# Mutating a minibinder against an HK97 gp10 family phage protein

The target, an HK97 gp10 family phage protein from Azospirillum: MELHEEMDALRERSGASFRDLLSAVIASEAKRVEAEAQALAEEFYKESADVRATMPPSQHARYSVRVERRAAGVSIRWILIRFFGPKTDRKRFDKTVPRGGGATYPMTSFTEAQSWERAVISSLEKWFGPLRSRSKMLAQISVLGANYQQTEEKARRDREEFDASLPDF

The starting minibinder, 86 residues long: SDEDDEMYDLAERAFRRAEDSDEVDDFLDALYAILYVMVYANSAGRTEELRRYASKAKRLMEKSKDDKRKNILAKIQKLLAKIMLQ

In silico complex, binder last:
């Protein structure tokens, strides 16, 4: 059997498209990134809860971290939480903390952080940085997979149009 | 399993043909088969096989240029290797 025929059989066995193969890998790796990020976020929640239990309200956390799954990656972002309104009907206002273009937040973005809070955020960002980089690579793979499929489909279509343009005898 | 052995054998044969060929389609076949094996080896926890095939893909990418499909696959392979071999 010709090697090319065996390669065609592999492509058929591996699914309808190369994109489906990549989607499975992306989903698996995104789940791992999410689990690692969530475990780190829970370290912040634990420290925040300990401070809330042992320290006056003036020392309580002003920030929180959110870990959210996306189609091709994971979002790990800090928010500033504010409460407004009367004691019986307080309204929560979440302000997005600016990150810039890097994989980690500059500590200057945490202008309202408590001293203990700044220390924990700085420590966690050393671990969140690599996770954000992995998430960005997953998103890049997703886009490249779609581009490959589109390019391969165009090449096939152009060949079919060429073959159809040949004279009949 | 027998299906696993057939998959690795196919990738090896495609790689060898691409080493001896200037044809773009032989190169693309080899990269596709190697990527498929890398995905499988990663999911099966076969890190030594994953590293070996990532190295084979890297060598193939250094040999050829100037094909849109090849360039896209090369970028995918580099990113997958970074993620899987962290």
């Amino acid at each position: 059997m010709e090697l090319h025929e065996e390669m065609d059989a592999l492509r058929e066995r591996s699914g309808a498209s190369f994109r489906d193969l990549l989607s499975a890998v992306i989903a698996s790796e995104a789940k791992r990134v999410e689990a690692e990020a969530q475990a780190l976020a829970e370290e912040f929640y634990k420290e925040s809860a300990d401070v809330r239990a042992t320290m006056p309200p003036s020392q309580h956390a002003r920030y929180s971290v959110r870990v959210e799954r996306r189609a091709a990656g994971v979002s790990i972002r800090w928010i500033l939480i504010r409460f407004f309104g009367p004691k019986t009907d307080r309204k929560r206002f979440d302000k997005t903390v600016p990150r810039g273009g890097g994989a980690t937040y500059p500590m200057t973005s945490f202008t309202e952080a408590q001293s203990w809070e700044r220390a924990v955020i700085s420590s966690l960002e050393k671990w969140f940085g690599p996770l954000r980089s992995r998430s960005k690579m997953l998103a890049q793979i997703s886009v490249l997979g779609a581009n490959y499929q589109q390019t391969e489909e165009k090449a096939r279509r152009d060949r079919e149009e060429f073959d159809a343009s040949l004279p009949d005898f | 399993s027998d299906e696993d052995d057939e998959m690795y054998d196919l990738a090896e044969r495609a790689f060898r043909r691409a080493e001896d060929s200037d044809e773009v389609d032989d190169f693309l076949d080899a990269l596709y088969a190697i990527l498929y094996v890398m995905v499988y080896a990663n999911s099966a926890g076969r890190t030594e096989e994953l590293r070996r095939y990532a190295s084979k893909a890297k060598r193939l990418m250094e040999k050829s240029k100037d094909d849109k499909r090849k360039n896209i696959l090369a970028k995918i392979q580099k990113l997958l290797a970074k993620i899987m071999l962290q």

The site was largely helical and spanned two stretches of the target. Binder helices 1 and 2 met the N-terminal stretch, where hydrophobic Met7, Leu10 and Phe18 lay among charged residues such as Glu6 and Arg11. Binder helix 4 mainly followed the second stretch, from Met137 to Thr151.

All structures and binding effects here were computed, not measured. Each variant was built on and compared with the current lead, initially the starting design.

## Variant 1: I72F, L73S, I76M, L79F

These mutations seemed to diminish predicted affinity sharply. The original helix 4 residues had covered a hydrophobic strip that included target Phe18, Ile141, Leu144 and Tyr148. The variant could not be placed reliably; bulky rings and a polar serine may have spoiled the fit.

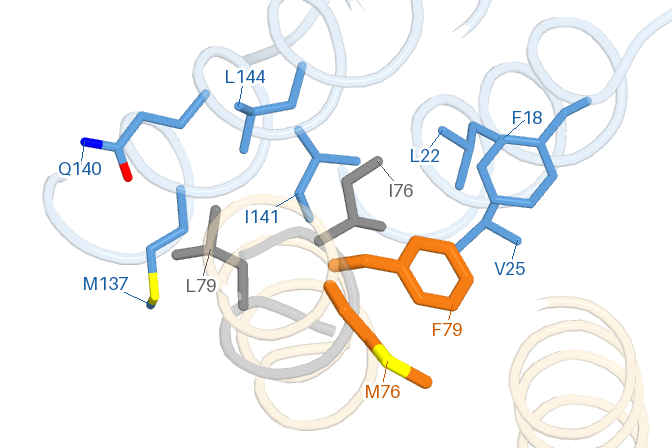
L79F and I76M overlaid on the earlier pose, with old side chains gray, new ones orange, and target residues including Phe18, Met137 and Leu144 blue. The close-ups each come from a single predicted structure, whose polar contacts are dashed; the text follows the consensus of the predictions, so the two can differ.

## Variant 2: R17P, I76F

According to the prediction, R17P with I76F made the binder much worse at holding the target. Binder Arg17 had touched target Leu3, while Ile76 had nestled among target Phe18, Leu22 and Leu144. No dependable complex emerged. Proline could have disrupted helix 1, or phenylalanine could have crowded the interface.

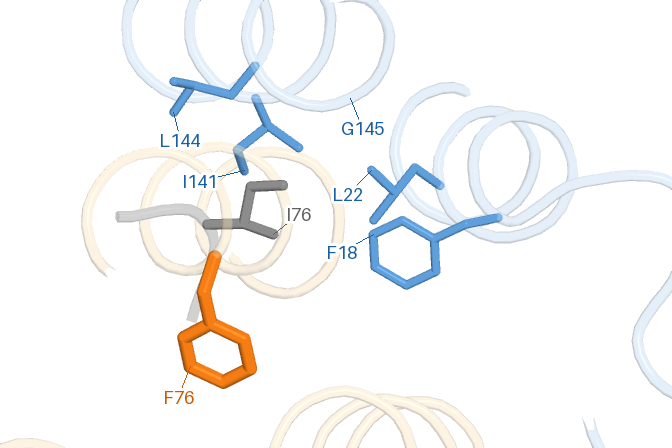
I76F overlaid on the earlier pose, near target Phe18, Leu22 and Leu144.

## Variant 3: L10K, A14G, L80H, K82L

With these mutations, predicted binding suffered badly. Binder Leu10 had rested against target Glu6, Met7 and Leu10, and binder Leu80 and Lys82 against Ile141 and Met137, respectively. The new arrangement was uncertain. Polar replacements for the leucines and a helix-loosening glycine at peripheral position 14 were all plausible causes.

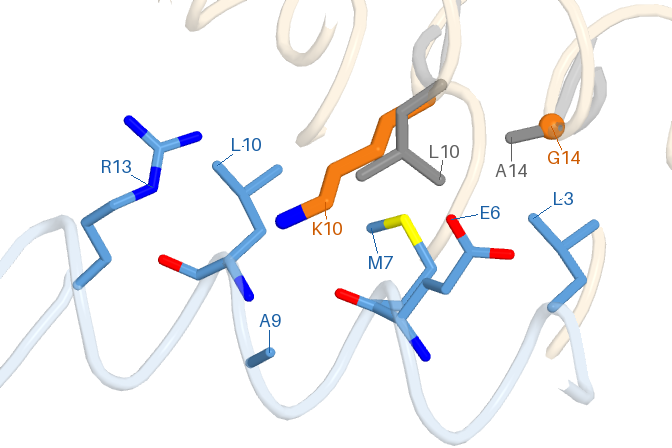
L10K and A14G overlaid on the earlier pose, near target Leu3, Met7 and Leu10.

## Variant 4: L10K, I72K

In terms of predicted binding, L10K with I72K was a step backward from the current lead. Binder Leu10 had covered target Met7 and Leu10, and Ile72 had met target Leu144, Asn147 and Tyr148. New contacts could not be assigned confidently, but burying charge against these mostly nonpolar surfaces was probably costly.

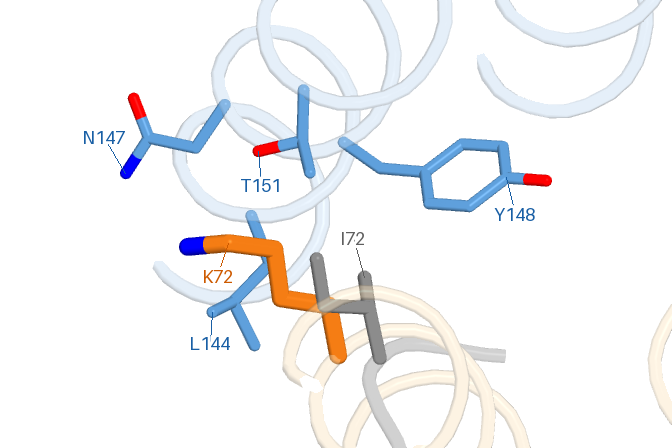
I72K beside target Leu144, Asn147 and Tyr148.

## Variant 5: R13N, I72M

R13N with I72M seemed to diminish modelled affinity. Binder Asn13 lost arginine's salt bridge to target Glu6 and only grazed Leu3. Binder Met72 kept target Asn147 and Tyr148 but released Leu144. Either loss could have mattered, and a new contact between binder Met84 and target Val25 evidently did not compensate.

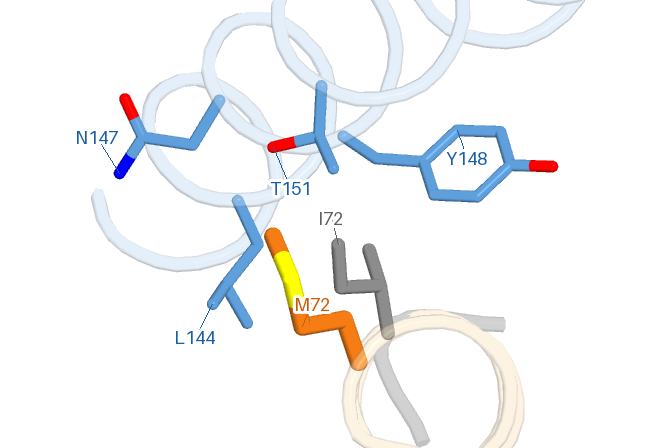
I72M beside target Leu144, Asn147 and Tyr148.

## Variant 6: I72V, I76L

According to the prediction, this pair left the binder far less able to hold the target. Both isoleucines had contacted target Leu144, and the variant had no trustworthy placement. Valine is shorter and leucine branches differently, so shape apparently mattered here in addition to hydrophobicity.

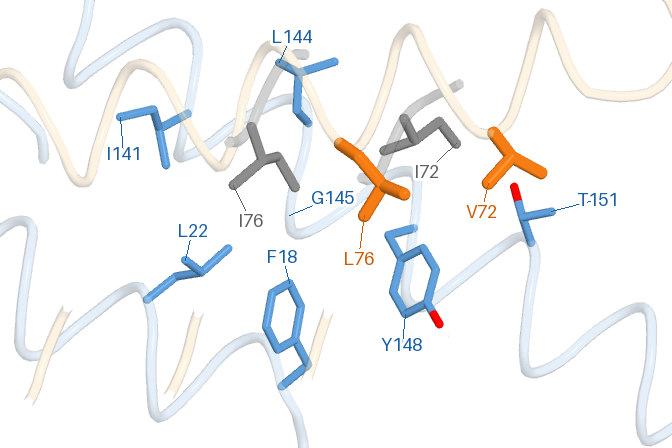
I72V and I76L overlaid on the earlier pose, near target Phe18, Leu144 and Tyr148.

## Variant 7: R13M, R17D, Y36I, I72T

With this set, computed binding suffered heavily. Binder Met13 could not preserve the salt bridge to target Glu6. The other mutations replaced residues touching target Leu3 (Arg17), Leu10 and Ser14 (Tyr36), and Leu144 (Ile72). With the new geometry unresolved, no single cause could be identified.

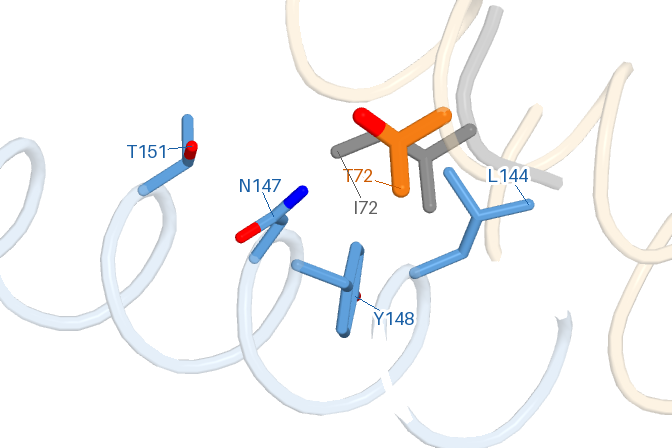
I72T beside target Leu144, Asn147 and Tyr148.

## Variant 8: R69A

In terms of predicted binding, R69A was a large step backward. Binder Arg69 had lain against target Tyr148 and Thr151, and trimming it to a methyl group left no reliable binding mode. Arginine's long chain and flat tip can cover an aromatic ring, which may explain its importance.

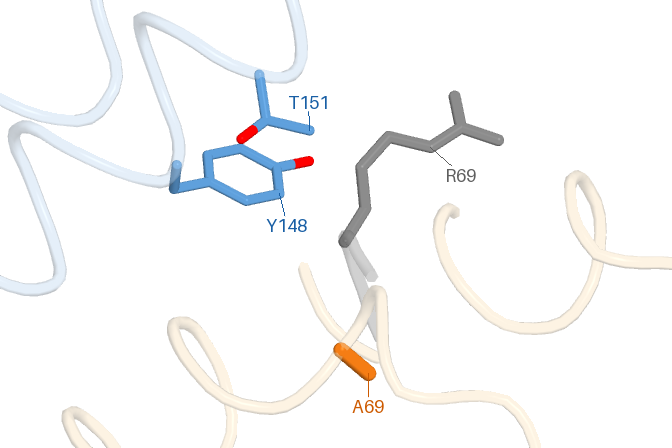
R69A overlaid on the earlier pose, near target Tyr148 and Thr151.

## Variant 9: Y32W

Y32W seemed to enhance predicted affinity, and this variant became the current lead. Binder Tyr32 had sat against target Met7, Leu10, Arg11 and Phe18 while hydrogen bonding to Ser14. Trp32 kept that packing but gave up the hydrogen bond. Its larger ring presumably filled the space well enough to outweigh the loss.

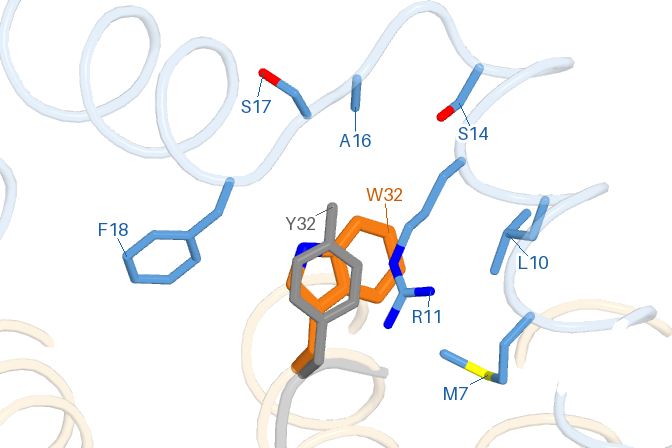
Y32W among target Met7, Leu10, Arg11, Ser14 and Phe18.

## Variant 10: Y36V, M38R, A54K, K82Q

With these mutations, predicted binding improved, and all four joined Y32W in the current lead. Binder Met38 had made no lasting contact, whereas Arg38 reached target Val25 and formed a salt bridge with Glu29, albeit near the like-charged Arg32. Binder position 36 switched from target Ser14 to Leu10, Gln82 only brushed target Met137, and position 54 remained outside the interface.

Elsewhere, binder Leu28 and Leu31 took over target Phe18 from binder Leu73 and Ile76. Binder Trp32 gained target Leu21, while Val39 lost target Val25. The salt bridge and the repacking may both have helped, but their contributions could not be separated.

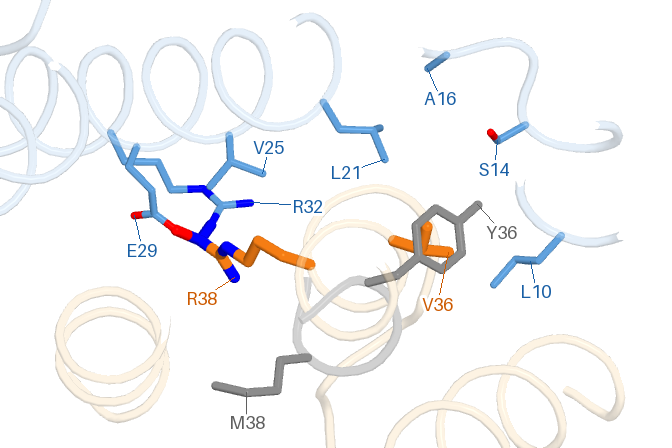
Y36V and M38R with target Leu10, Val25, Glu29 and Arg32.

## Variant 11: L28E

In terms of modelled binding, L28E fell far behind the current lead. Binder Leu28 had leaned on target Phe18, and the glutamate variant yielded no convincing complex. A carboxylate favors water and was probably a poor partner for this nonpolar ring.

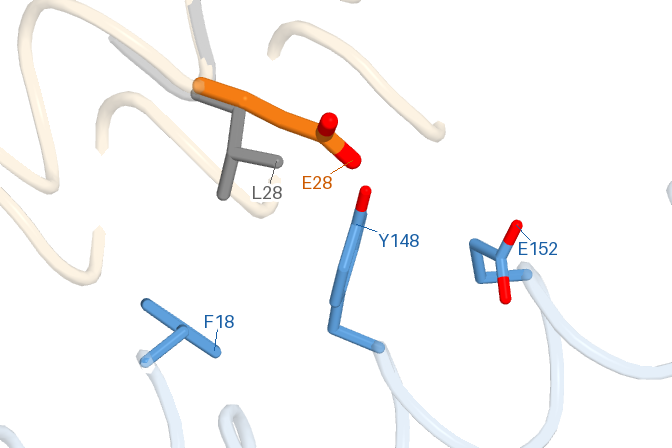
L28E overlaid on the earlier pose, near target Phe18, Tyr148 and Glu152.

## Variant 12: W32Y

The reversion W32Y seemed to diminish predicted affinity greatly. Binder Trp32 had engaged target Met7, Arg11, Phe18 and Leu21; with tyrosine, the placement became uncertain. Because the starting design had accommodated tyrosine, the repacked interface may have grown more dependent on the larger ring.

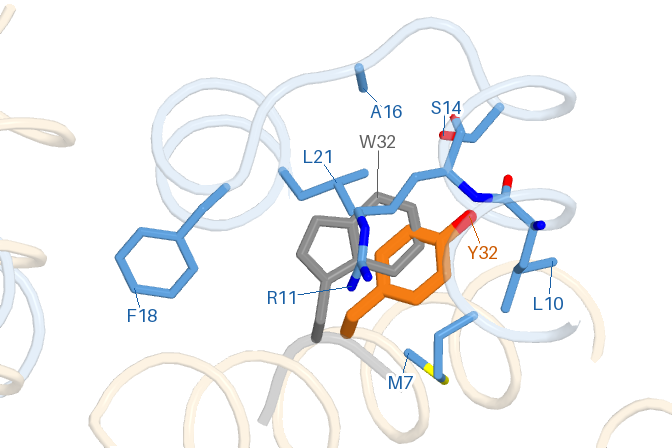
W32Y overlaid on the earlier pose, near target Met7, Arg11, Phe18 and Leu21.

## Variant 13: A14S, R17N, L79F, Q86E

According to the prediction, these mutations made the binder much worse at holding the target. Binder Leu79 had fitted against target Met137, Gln140 and Ile141. Binder Arg17 and Gln86 had touched target Leu3 and Arg134, respectively, while Ala14 had made little contact. Phenylalanine may have been too bulky or asparagine too short, but without a reliable structure the cause stayed open.

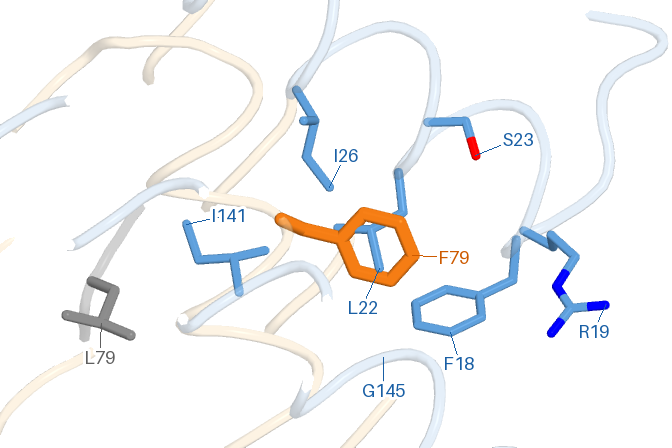
L79F overlaid on the earlier pose, with target Phe18, Leu22 and Ile141.

## Variant 14: R69Y

With R69Y, computed binding suffered severely. Binder Arg69 had contacted target Tyr148, Thr151 and Glu152, whereas tyrosine's contacts could not be established. Since alanine had also fared poorly, the position seemed to need arginine's reach, flexibility or positive charge more than bulk alone.

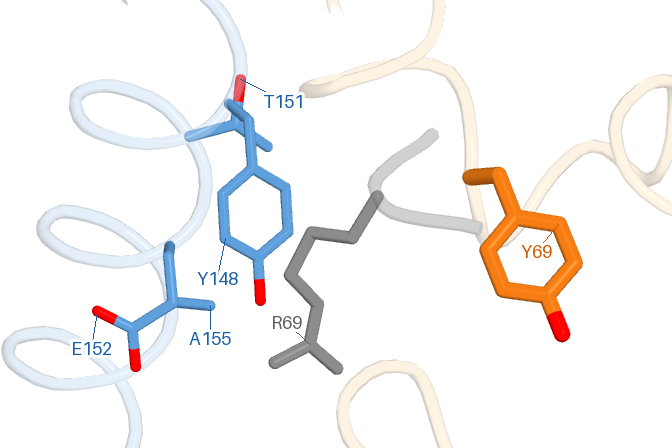
R69Y overlaid on the earlier pose, near target Tyr148, Thr151 and Glu152.

## Variant 15: W32Y, Q82K

In terms of predicted binding, this double reversion was a large step backward. It removed the tryptophan beside target Met7 and Phe18 and restored a lysine that had once packed against target Met137. The complex was again poorly defined. W32Y alone had caused a large loss, and Lys82 did not rescue it.

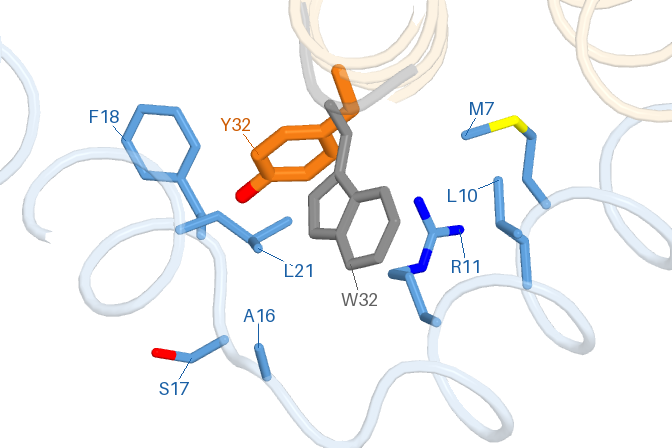
W32Y overlaid on the earlier pose, near target Met7, Ser17, Phe18 and Leu21.

## Variant 16: V39L, Y40F

V39L with Y40F seemed to enhance predicted affinity, and both were kept. Binder Val39 had touched target Leu21, and the longer Leu39 also reached Ala24 and Val25. Binder Tyr40 had only skimmed target Ser14 and Leu21, and Phe40 made no persistent contact. Broader hydrophobic packing by Leu39 was a plausible explanation, although neither mutation was tested alone.

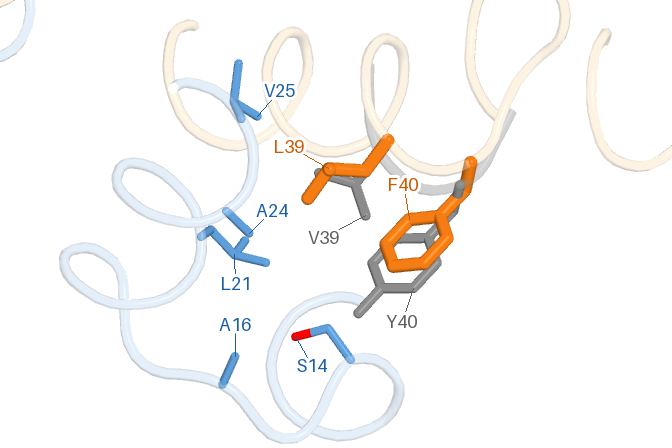
V39L and Y40F with target Ser14, Leu21, Ala24 and Val25.

## The final design

Variant 16 was the best overall, with far better predicted binding than the start. It carried Y32W, Y36V, M38R, V39L, Y40F, A54K and K82Q, and its interface was modelled with confidence.

Final sequence: SDEDDEMYDLAERAFRRAEDSDEVDDFLDALWAILVVRLFANSAGRTEELRRYKSKAKRLMEKSKDDKRKNILAKIQKLLAQIMLQ

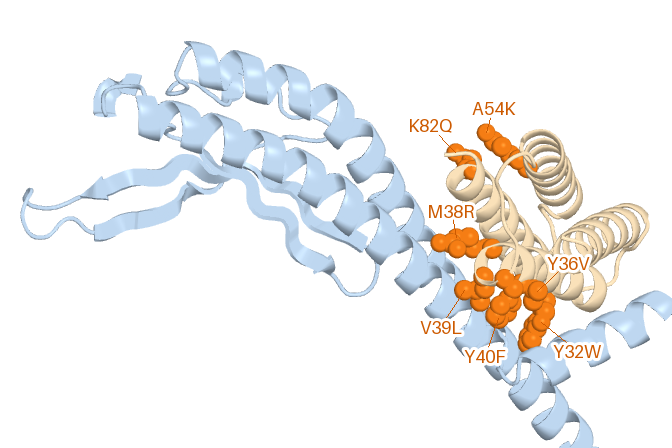
The final complex, with the target pale blue, the binder pale orange and side chains that differ from the start as orange spheres.

## What this target wants from a binder

On binder helix 2, the predictions favored tryptophan at position 32, against target Met7, Arg11, Phe18 and Leu21, and leucine at 28, against Phe18. Single mutations supported both choices. Binder Leu31 and Leu35 completed that patch but were never varied. Leucine at 39, reaching target Ala24 and Val25, and arginine at 38, pairing with target Glu29, were favored as parts of combinations.

On helix 4, the predictions favored keeping Arg69, which finally packed against target Tyr148 and formed a salt bridge with Glu152. They also favored the original aliphatic residues at 72, 73, 76, 79 and 80, facing target Met137 through Tyr148, although these were only changed alongside other positions. Binder Leu10 stayed against target Met7, and binder Arg13 and Asp29 kept their salt bridges to target Glu6 and Arg11.

The predictions argued most clearly against glutamate at 28, a return to tyrosine at 32, and alanine or tyrosine at 69. More tentatively, they disfavored adding polarity to the hydrophobic contacts, putting proline or glycine in helix 1, and reshaping the aliphatic face of helix 4, even conservatively.